How could a small protein hold on to a helical surface where a few greasy side chains lay among many charged and polar ones? That was the problem posed by this site on glutamyl-tRNA amidotransferase from Candidatus Uhrbacteria, whose sequence here may represent a single domain.

Target sequence: MSIQEKISEDLKTAMKARQADVVTALRGLQSALKNKQIELQRELEDSEVIDVLKSSSKQLKDALQDFLKAERKDLIEKTQTELDLIAKFLPTPMERTKIREHVVKIATDIGVTTVADMGKLMGAVVKAIGATANGEDVRKEVDDFLKGKKE

Starting design, a 94-residue minibinder: MPRRSRSRDPLLDELSRAAAEAYRALRSNSKPRASLLDLYYSFDRIAFSDDFPPSHRRAARYLARRLFRLARSGPLSPEMREEALEVIEEAEAL

Predicted starting complex, target first:
Amino acid sequence: MSIQEKISEDLKTAMKARQADVVTALRGLQSALKNKQIELQRELEDSEVIDVLKSSSKQLKDALQDFLKAERKDLIEKTQTELDLIAKFLPTPMERTKIREHVVKIATDIGVTTVADMGKLMGAVVKAIGATANGEDVRKEVDDFLKGKKE
Amino acid sequence: MPRRSRSRDPLLDELSRAAAEAYRALRSNSKPRASLLDLYYSFDRIAFSDDFPPSHRRAARYLARRLFRLARSGPLSPEMREEALEVIEEAEAL
């Protein structure tokens, strides 16, 4: 079952349960996906759906800052509901041990061995696995690798 | 200000108020994101209301999709501002 089919199925469930805020949030996700389909002039692969959902999550987190400053509790709640729903459709973040394996391999491939090259290594790792790995976990593993931490 | 529908339907009244607020936010150069999002939700409620004919629901869904992008973006470019004003004008046609 594709991610779009799961979203559609959850929308039908939320409609039957009369969960208005969830229905509105799921329709927002479908709108983002439809906009991308129009742009590409074809149906989306699951990998492309994940990219749209990640982009939507980033936009919502940015918007949330404005709503917090404006003290708009209604928009804060709706935005958080959308963020929570997006997280359900995204793949499980990569485990830290697997991130470590990528960091070691990439560092070896590009010849990075010192803290002075942290930015170079961080950039390369994010480019390689940033779609599937939590950004803080990547930062921690890069930092640990370069500093040789035993803790 | 764009002309509103003459209907007494509560959803159309809500749409008219949201459109007016978004228009004022755009004209005052204030941060329109919240007002545009309020307008998005108003169109979304119309798009899925059984009280409206299919043509109105399709138009509202299309406009909601355009607003979704605009309301969730960062600062509006001049081009995006023009699109937002166009959507507000089209709200009158409902």

All structures and effects on binding were computed by a structure prediction model, not measured. Each mutant was built on the best design so far, the incumbent, and compared with it.

## Mutant 1: p.Asp44Gly and p.Phe48Tyr

Both mutations lay in the binder's second helix, facing target Arg27. Asp44 had formed a salt bridge with that arginine, while Phe48 had rested against it. The result was a large predicted loss, and the binder could not be placed reliably. Glycine removed a charge and may have loosened the helix, but its effect could not be separated from the tyrosine's.

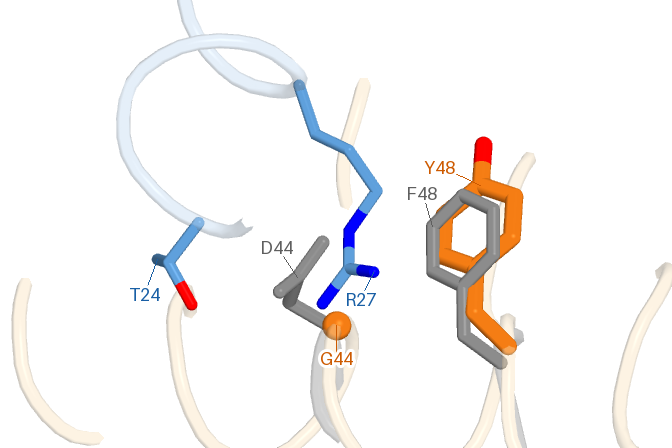
The p.Asp44Gly and p.Phe48Tyr mutant laid onto the incumbent's pose, with old side chains gray, new ones orange, and target Thr24 and Arg27 blue. Throughout, dashed lines are the polar contacts of just the one model drawn; the text counts only contacts that most of the models share.

## Mutant 2: p.Phe48Met and p.Arg65Ser

The ring beside target Arg27 was replaced together with Arg65 of the binder's third helix, which had touched target Ser31 and Lys34 and hydrogen-bonded to Asn35. This mutant was a poorer predicted binder. Its pose was uncertain, though serine was probably too short to keep the arginine's contacts, and methionine lacked a flat face.

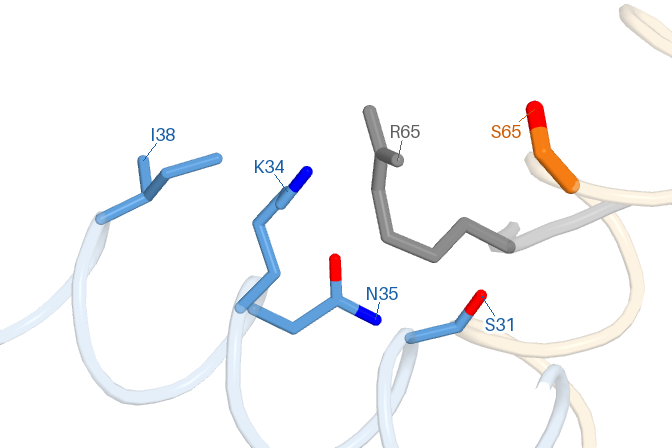
The p.Arg65Ser mutation beside target Ser31, Lys34, Asn35 and Ile38.

## Mutant 3: p.Tyr41Phe and p.Phe68Val

Binder Tyr41, in the second helix, had lain against target Thr24 and Lys78, and Phe68, in the third, against target Gly28 and Ala32. A predicted loss followed. Without a trustworthy pose, the cause could have been the missing hydroxyl, the branched valine, which suits helices poorly, or both.

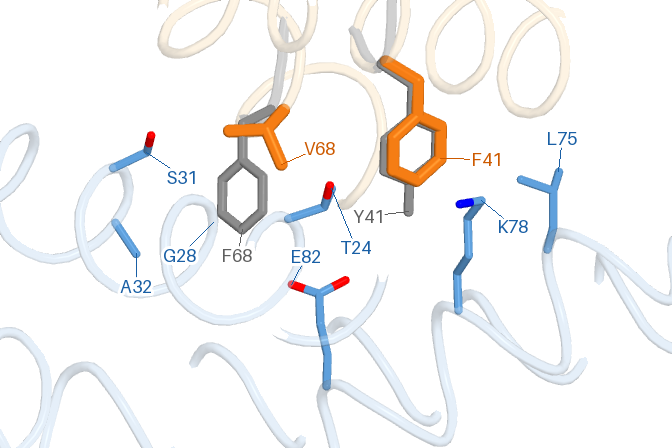
The p.Tyr41Phe and p.Phe68Val mutant laid onto the incumbent's pose, near target Thr24, Gly28, Ala32 and Lys78.

## Mutant 4: p.Arg33Tyr and p.Ala34Ile

Early in the binder's second helix, Arg33 had paired with target Asp62 and Asp66 and touched Ala63 and Phe67. Its neighbor Ala34 had also met target Phe67. Predicted binding fell sharply, and no dependable arrangement emerged. Tyrosine could not supply the lost positive charge, and isoleucine may have crowded the target's ring.

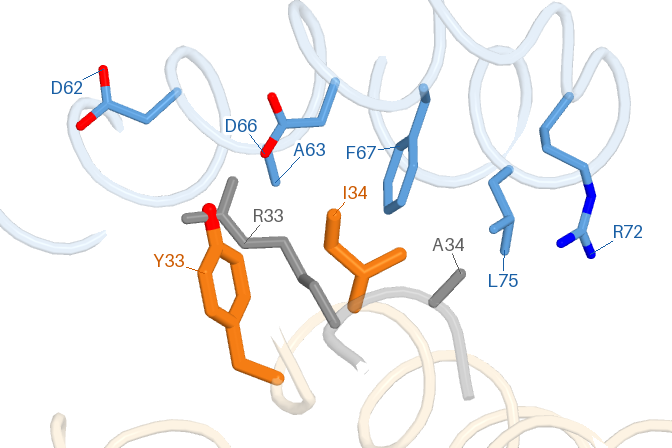
The p.Arg33Tyr and p.Ala34Ile mutations with target Asp62, Ala63, Asp66 and Phe67.

## Mutant 5: p.Arg33Leu and p.Phe48Asp

Here the binder gave up both the arginine bridging target Asp62 and Asp66 and the ring against target Arg27. It became a far poorer predicted binder, with no settled position on the target. Plausibly each end of the helix suffered, one losing charge pairing and the other a broad packing surface.

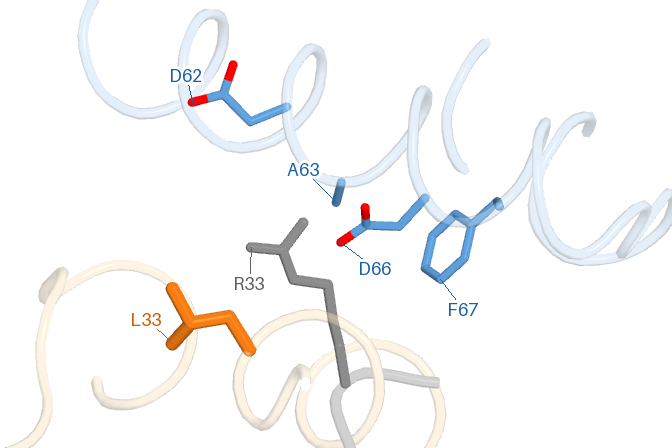
The p.Arg33Leu mutation facing target Asp62, Ala63, Asp66 and Phe67.

## Mutant 6: p.Asp38Gln and p.Phe48Glu

Asp38, in the binder's second helix, had made a salt bridge to target Arg72 while sitting near the like charge of target Asp74. Binder Phe48 had leaned on target Arg27. Replacing them brought a large predicted loss and left the pose unresolved. Any benefit from easing repulsion, or from offering Arg27 another acid, was apparently outweighed.

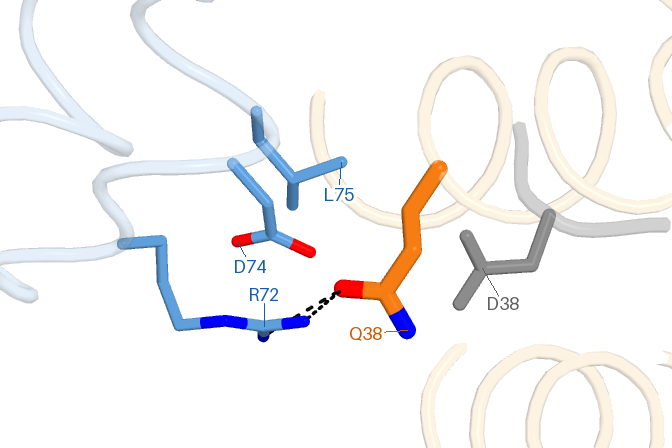
The p.Asp38Gln mutation near target Arg72, Asp74 and Leu75.

## Mutant 7: p.Phe48Gly

This mutation alone removed the binder's ring from target Arg27. The predicted loss was large, and the complex could not be modelled with confidence. Position 48 therefore mattered in its own right, probably because an aromatic face can lie along an arginine, although glycine's flexibility could also have weakened the helix.

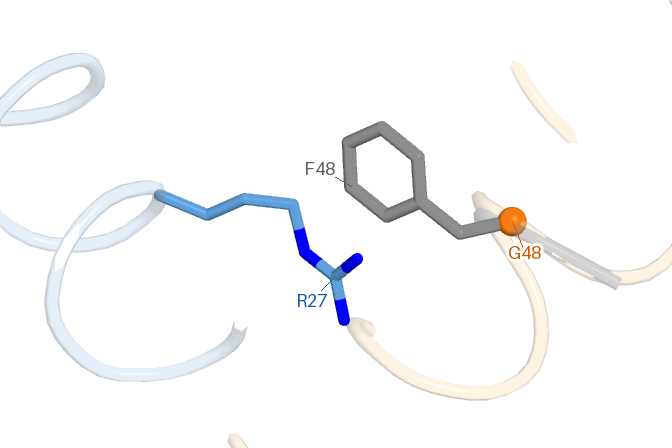
The p.Phe48Gly mutant laid onto the incumbent's pose beside target Arg27.

## Mutant 8: p.Arg65Glu

The charge was reversed on the binder residue that had reached target Ser31, Lys34 and Asn35. A much poorer predicted binder resulted, again without a reliable pose. Glutamate could not donate hydrogen bonds as arginine could, and target Lys34 may have repelled it.

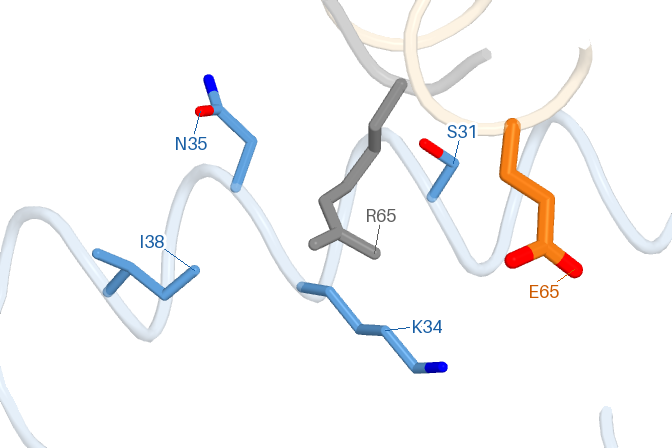
The p.Arg65Glu mutation with target Ser31, Lys34, Asn35 and Ile38.

## Mutant 9: p.Phe68Ser

A small polar side chain replaced the binder ring that had covered target Gly28 and Ala32. This gave a predicted gain, and the mutant became the incumbent.

Ser68 hydrogen-bonded to the backbone of target Gly28, and the binder shifted. Its Ala34 now touched target Ala63 and Asp66, and its Leu37 reached target Leu60, while its Arg33 lost contact with target Ala63 and Phe67 and the bridge to Asp66. Glycine leaves its backbone exposed, which probably suited a small hydroxyl-bearing partner. The valine tried earlier had been small too, but its side chain could make no such bond.

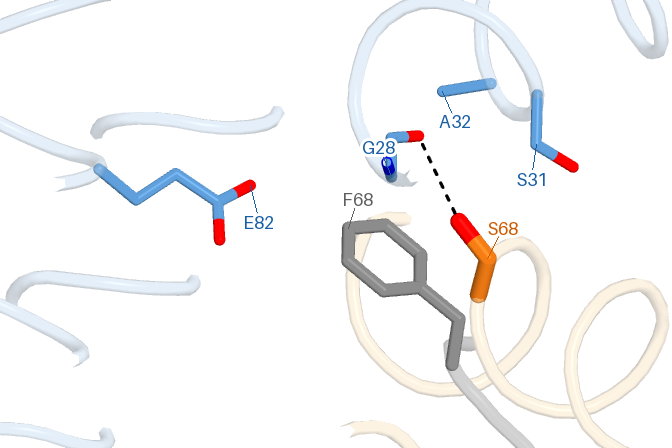
The p.Phe68Ser mutation beside target Gly28, Ser31, Ala32 and Glu82.

## Mutant 10: p.Phe48Asp and p.Arg72Lys

In the new incumbent, the binder's own Arg72, in the third helix, had touched target Gly28 and Ser56 and paired with Glu82. Binder Phe48 had still rested on target Arg27. The mutations caused a large predicted loss, leaving no credible pose. Lysine kept the charge, and every mutant lacking Phe48 had fared poorly, so the ring was the likelier cause, though unproven.

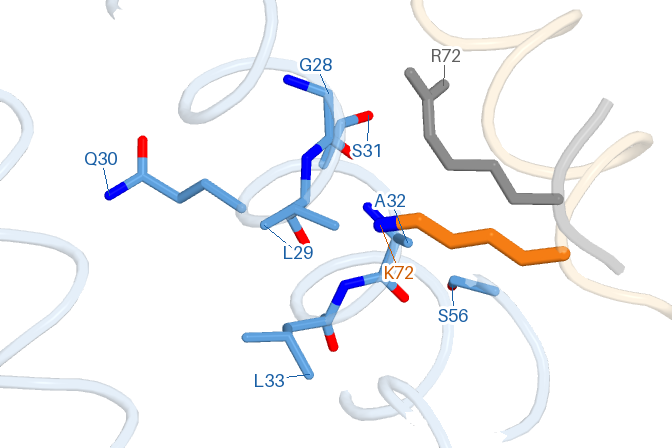
The p.Arg72Lys mutation laid onto the incumbent's pose, near target Gly28, Ala32 and Ser56.

## Mutant 11: p.Ser5Ile and p.Leu37Phe

Ser5, in the binder's opening loop, had made no lasting contact, whereas Leu37, in the second helix, had sat against target Leu60 and Phe67. The mutant was a far better predicted binder, and both mutations were carried forward.

Ile5 also lacked a steady partner, but Phe37 spanned target Leu60, Ala63 and Phe67. The pose shifted, bringing binder Arg33 against target Ala63 and into salt bridges with Asp62 and Asp66. Binder Ala34 left target Ala63 and Asp66, and binder Asp38 left target Leu75. The larger ring probably filled the hydrophobic patch better, although neither mutation was tested alone.

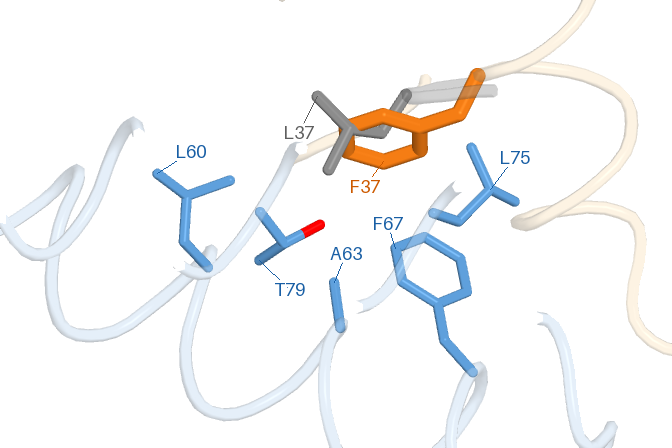
The p.Leu37Phe mutation among target Leu60, Ala63, Phe67, Leu75 and Thr79.

## Mutant 12: p.Met1Ser

The binder's first residue had had no stable partner on the target. Predicted binding was essentially unchanged, and the incumbent stayed. Serine found no partner either, as might be expected at a loose chain end.

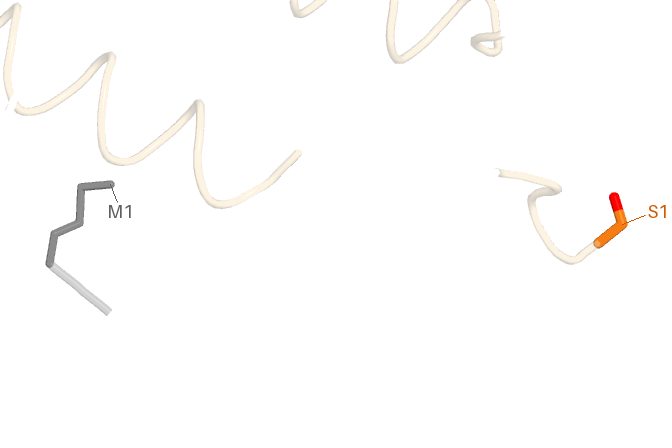
The p.Met1Ser site, with the old binder laid onto the new pose and no target residue close enough to draw.

## Mutant 13: p.Arg33Ser and p.Arg65Ala

Binder Arg33 had engaged target Asp62, Ala63 and Asp66, while binder Arg65 had run along target Lys34, Asn35 and Ile38, hydrogen-bonding to the asparagine. Shortening both produced a large predicted loss.

Ser33 managed a hydrogen bond to target Asp66, which binder Lys31 now also pressed against, but Ala65 only grazed target Ser31 and Asn35. These contacts apparently could not replace the arginines' reach and charge.

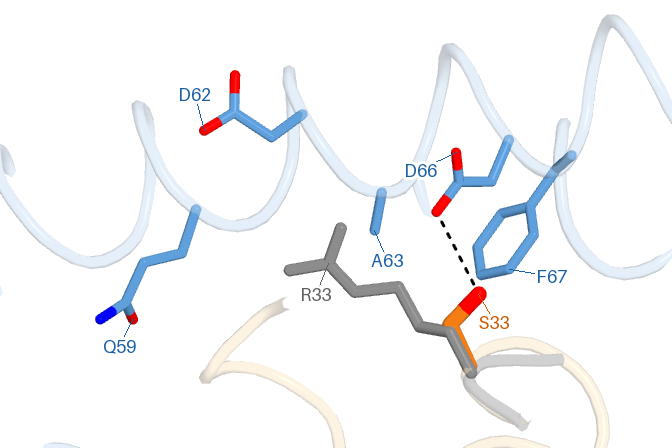
The p.Arg33Ser mutation facing target Asp62, Ala63 and Asp66.

## Mutant 14: p.Arg3Asn

Arg3, in the binder's opening loop, had not engaged the target consistently. There was neither a clear predicted gain nor a loss, so the mutation was not kept. Asn3 was equally unengaged, suggesting that this positive charge contributed little.

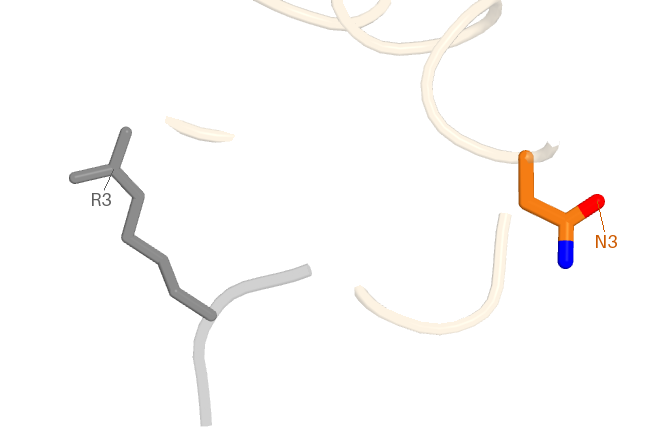
The p.Arg3Asn site, with the old binder laid onto the new pose and no target residue within drawing range.

## Mutant 15: p.Asp44Gly

The binder's salt bridge to target Arg27 was now removed with no accompanying mutation. That was enough for a large predicted loss.

Gly44 merely brushed target Thr24. Binder Phe48 came away from target Arg27, Tyr41 from target Thr24, and Arg65 from target Lys34. New contacts from binder Tyr40 to target Thr24 and binder Phe37 to target Leu75 did not compensate. The aspartate may have held Arg27 in place for the ring, besides supporting the helix better than glycine.

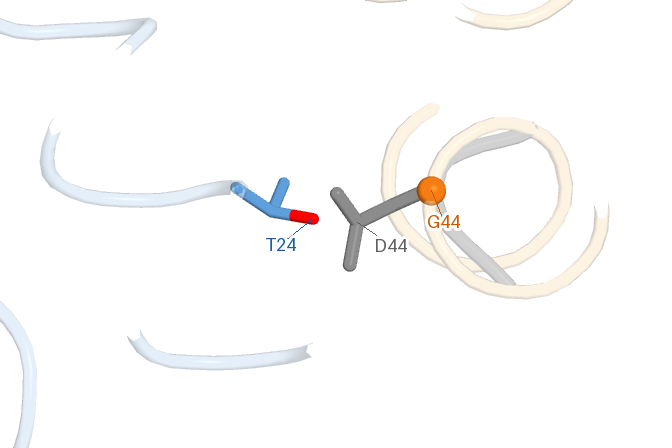
The p.Asp44Gly site near target Thr24, with the old binder laid onto the new pose.

## Mutant 16: p.Lys31Leu and p.Phe37Leu

Lys31, in a binder loop, had formed a salt bridge with target Asp66, and binder Phe37 had covered target Leu60, Ala63 and Phe67. With leucine at both positions, the design was a far poorer predicted binder.

The pose moved, and binder Arg72 left target Gln59. Leu31 scarcely reached target Asp66 and Ala70, while Leu37 met target Phe67 and Leu75 but no longer Leu60 or Ala63. This fitted a preference for the ring, though the lost salt bridge could also have contributed.

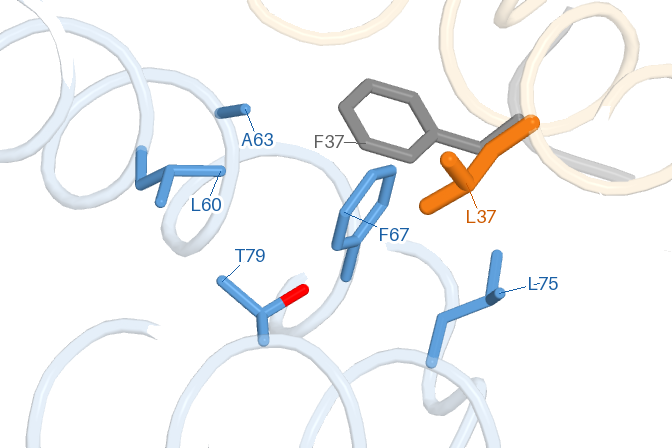
The p.Phe37Leu mutation among target Leu60, Ala63, Phe67 and Leu75.

## Mutant 17: p.Asp38Asn and p.Arg69Met

Binder Asp38 had paired with target Arg72 close to target Asp74, and Arg69, in the binder's third helix, had only skimmed target Asn35. The outcome was a large predicted loss.

Asn38 settled against target Leu75 and Met69 against target Asn35. In the shifted pose, binder Lys31 lost its bridge to target Asp66, binder Arg33 traded target Asp62 and Ala63 for a hydrogen bond to Gln59, and binder Glu14 approached the like-charged target Asp74. As with the earlier glutamine, a neutral amide at position 38 may have removed an anchor, but neither was tested alone.

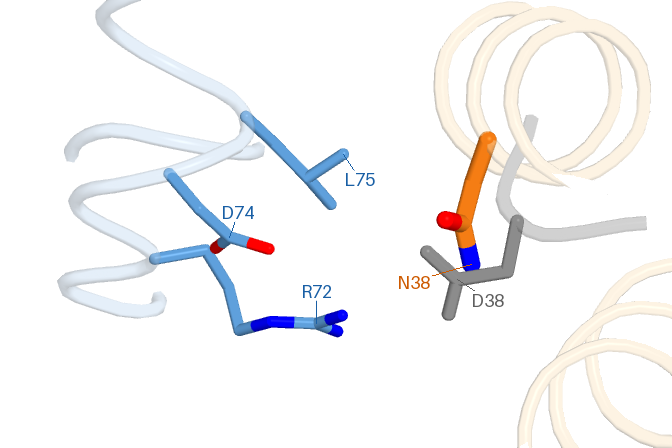
The p.Asp38Asn mutation near target Arg72, Asp74 and Leu75.

## What the target wanted

The best design was mutant 11, a far better predicted binder than the start, with a confidently modelled interface. It carried p.Ser5Ile, p.Leu37Phe and p.Phe68Ser.

Final sequence: MPRRIRSRDPLLDELSRAAAEAYRALRSNSKPRASLFDLYYSFDRIAFSDDFPPSHRRAARYLARRLSRLARSGPLSPEMREEALEVIEEAEAL

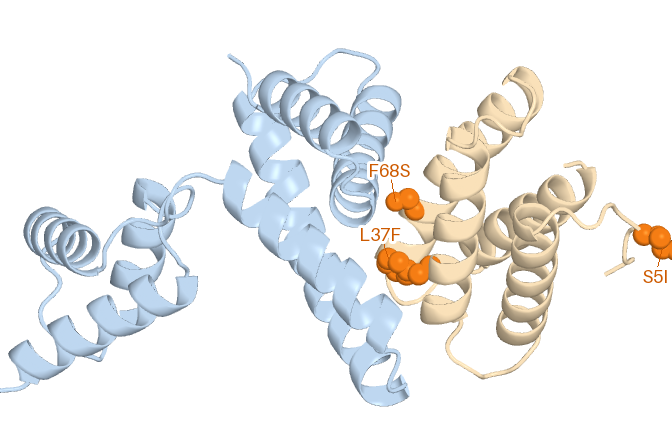
The final complex, with the target pale blue, the binder pale orange and the side chains changed from the start as orange spheres.

The predictions favored a hydrophobic center flanked by matched charges. At the center, they pointed to an aromatic ring at binder position 37, over target Leu60, Ala63 and Phe67. On one side, they favored positive residues at binder positions 31 and 33, facing the acidic patch of target Asp62 and Asp66. On the other, they favored an acid at 44 and phenylalanine at 48, sharing target Arg27. An acid at 38, opposite target Arg72, also seemed useful, although the evidence for positions 31, 33, 37 and 38 came only from paired mutations.

On the binder's third helix, the predictions favored a long, hydrogen-bonding arginine at 65 beside target Asn35, and a small polar residue over a bulky ring at 68, even though serine's bond to target Gly28 was not among the final contacts. Changes at binder positions 1 and 3 made little difference. The changes to avoid were glycine at 44 or 48, an acid at 65 and, more tentatively, any loss of the charges surrounding the hydrophobic center.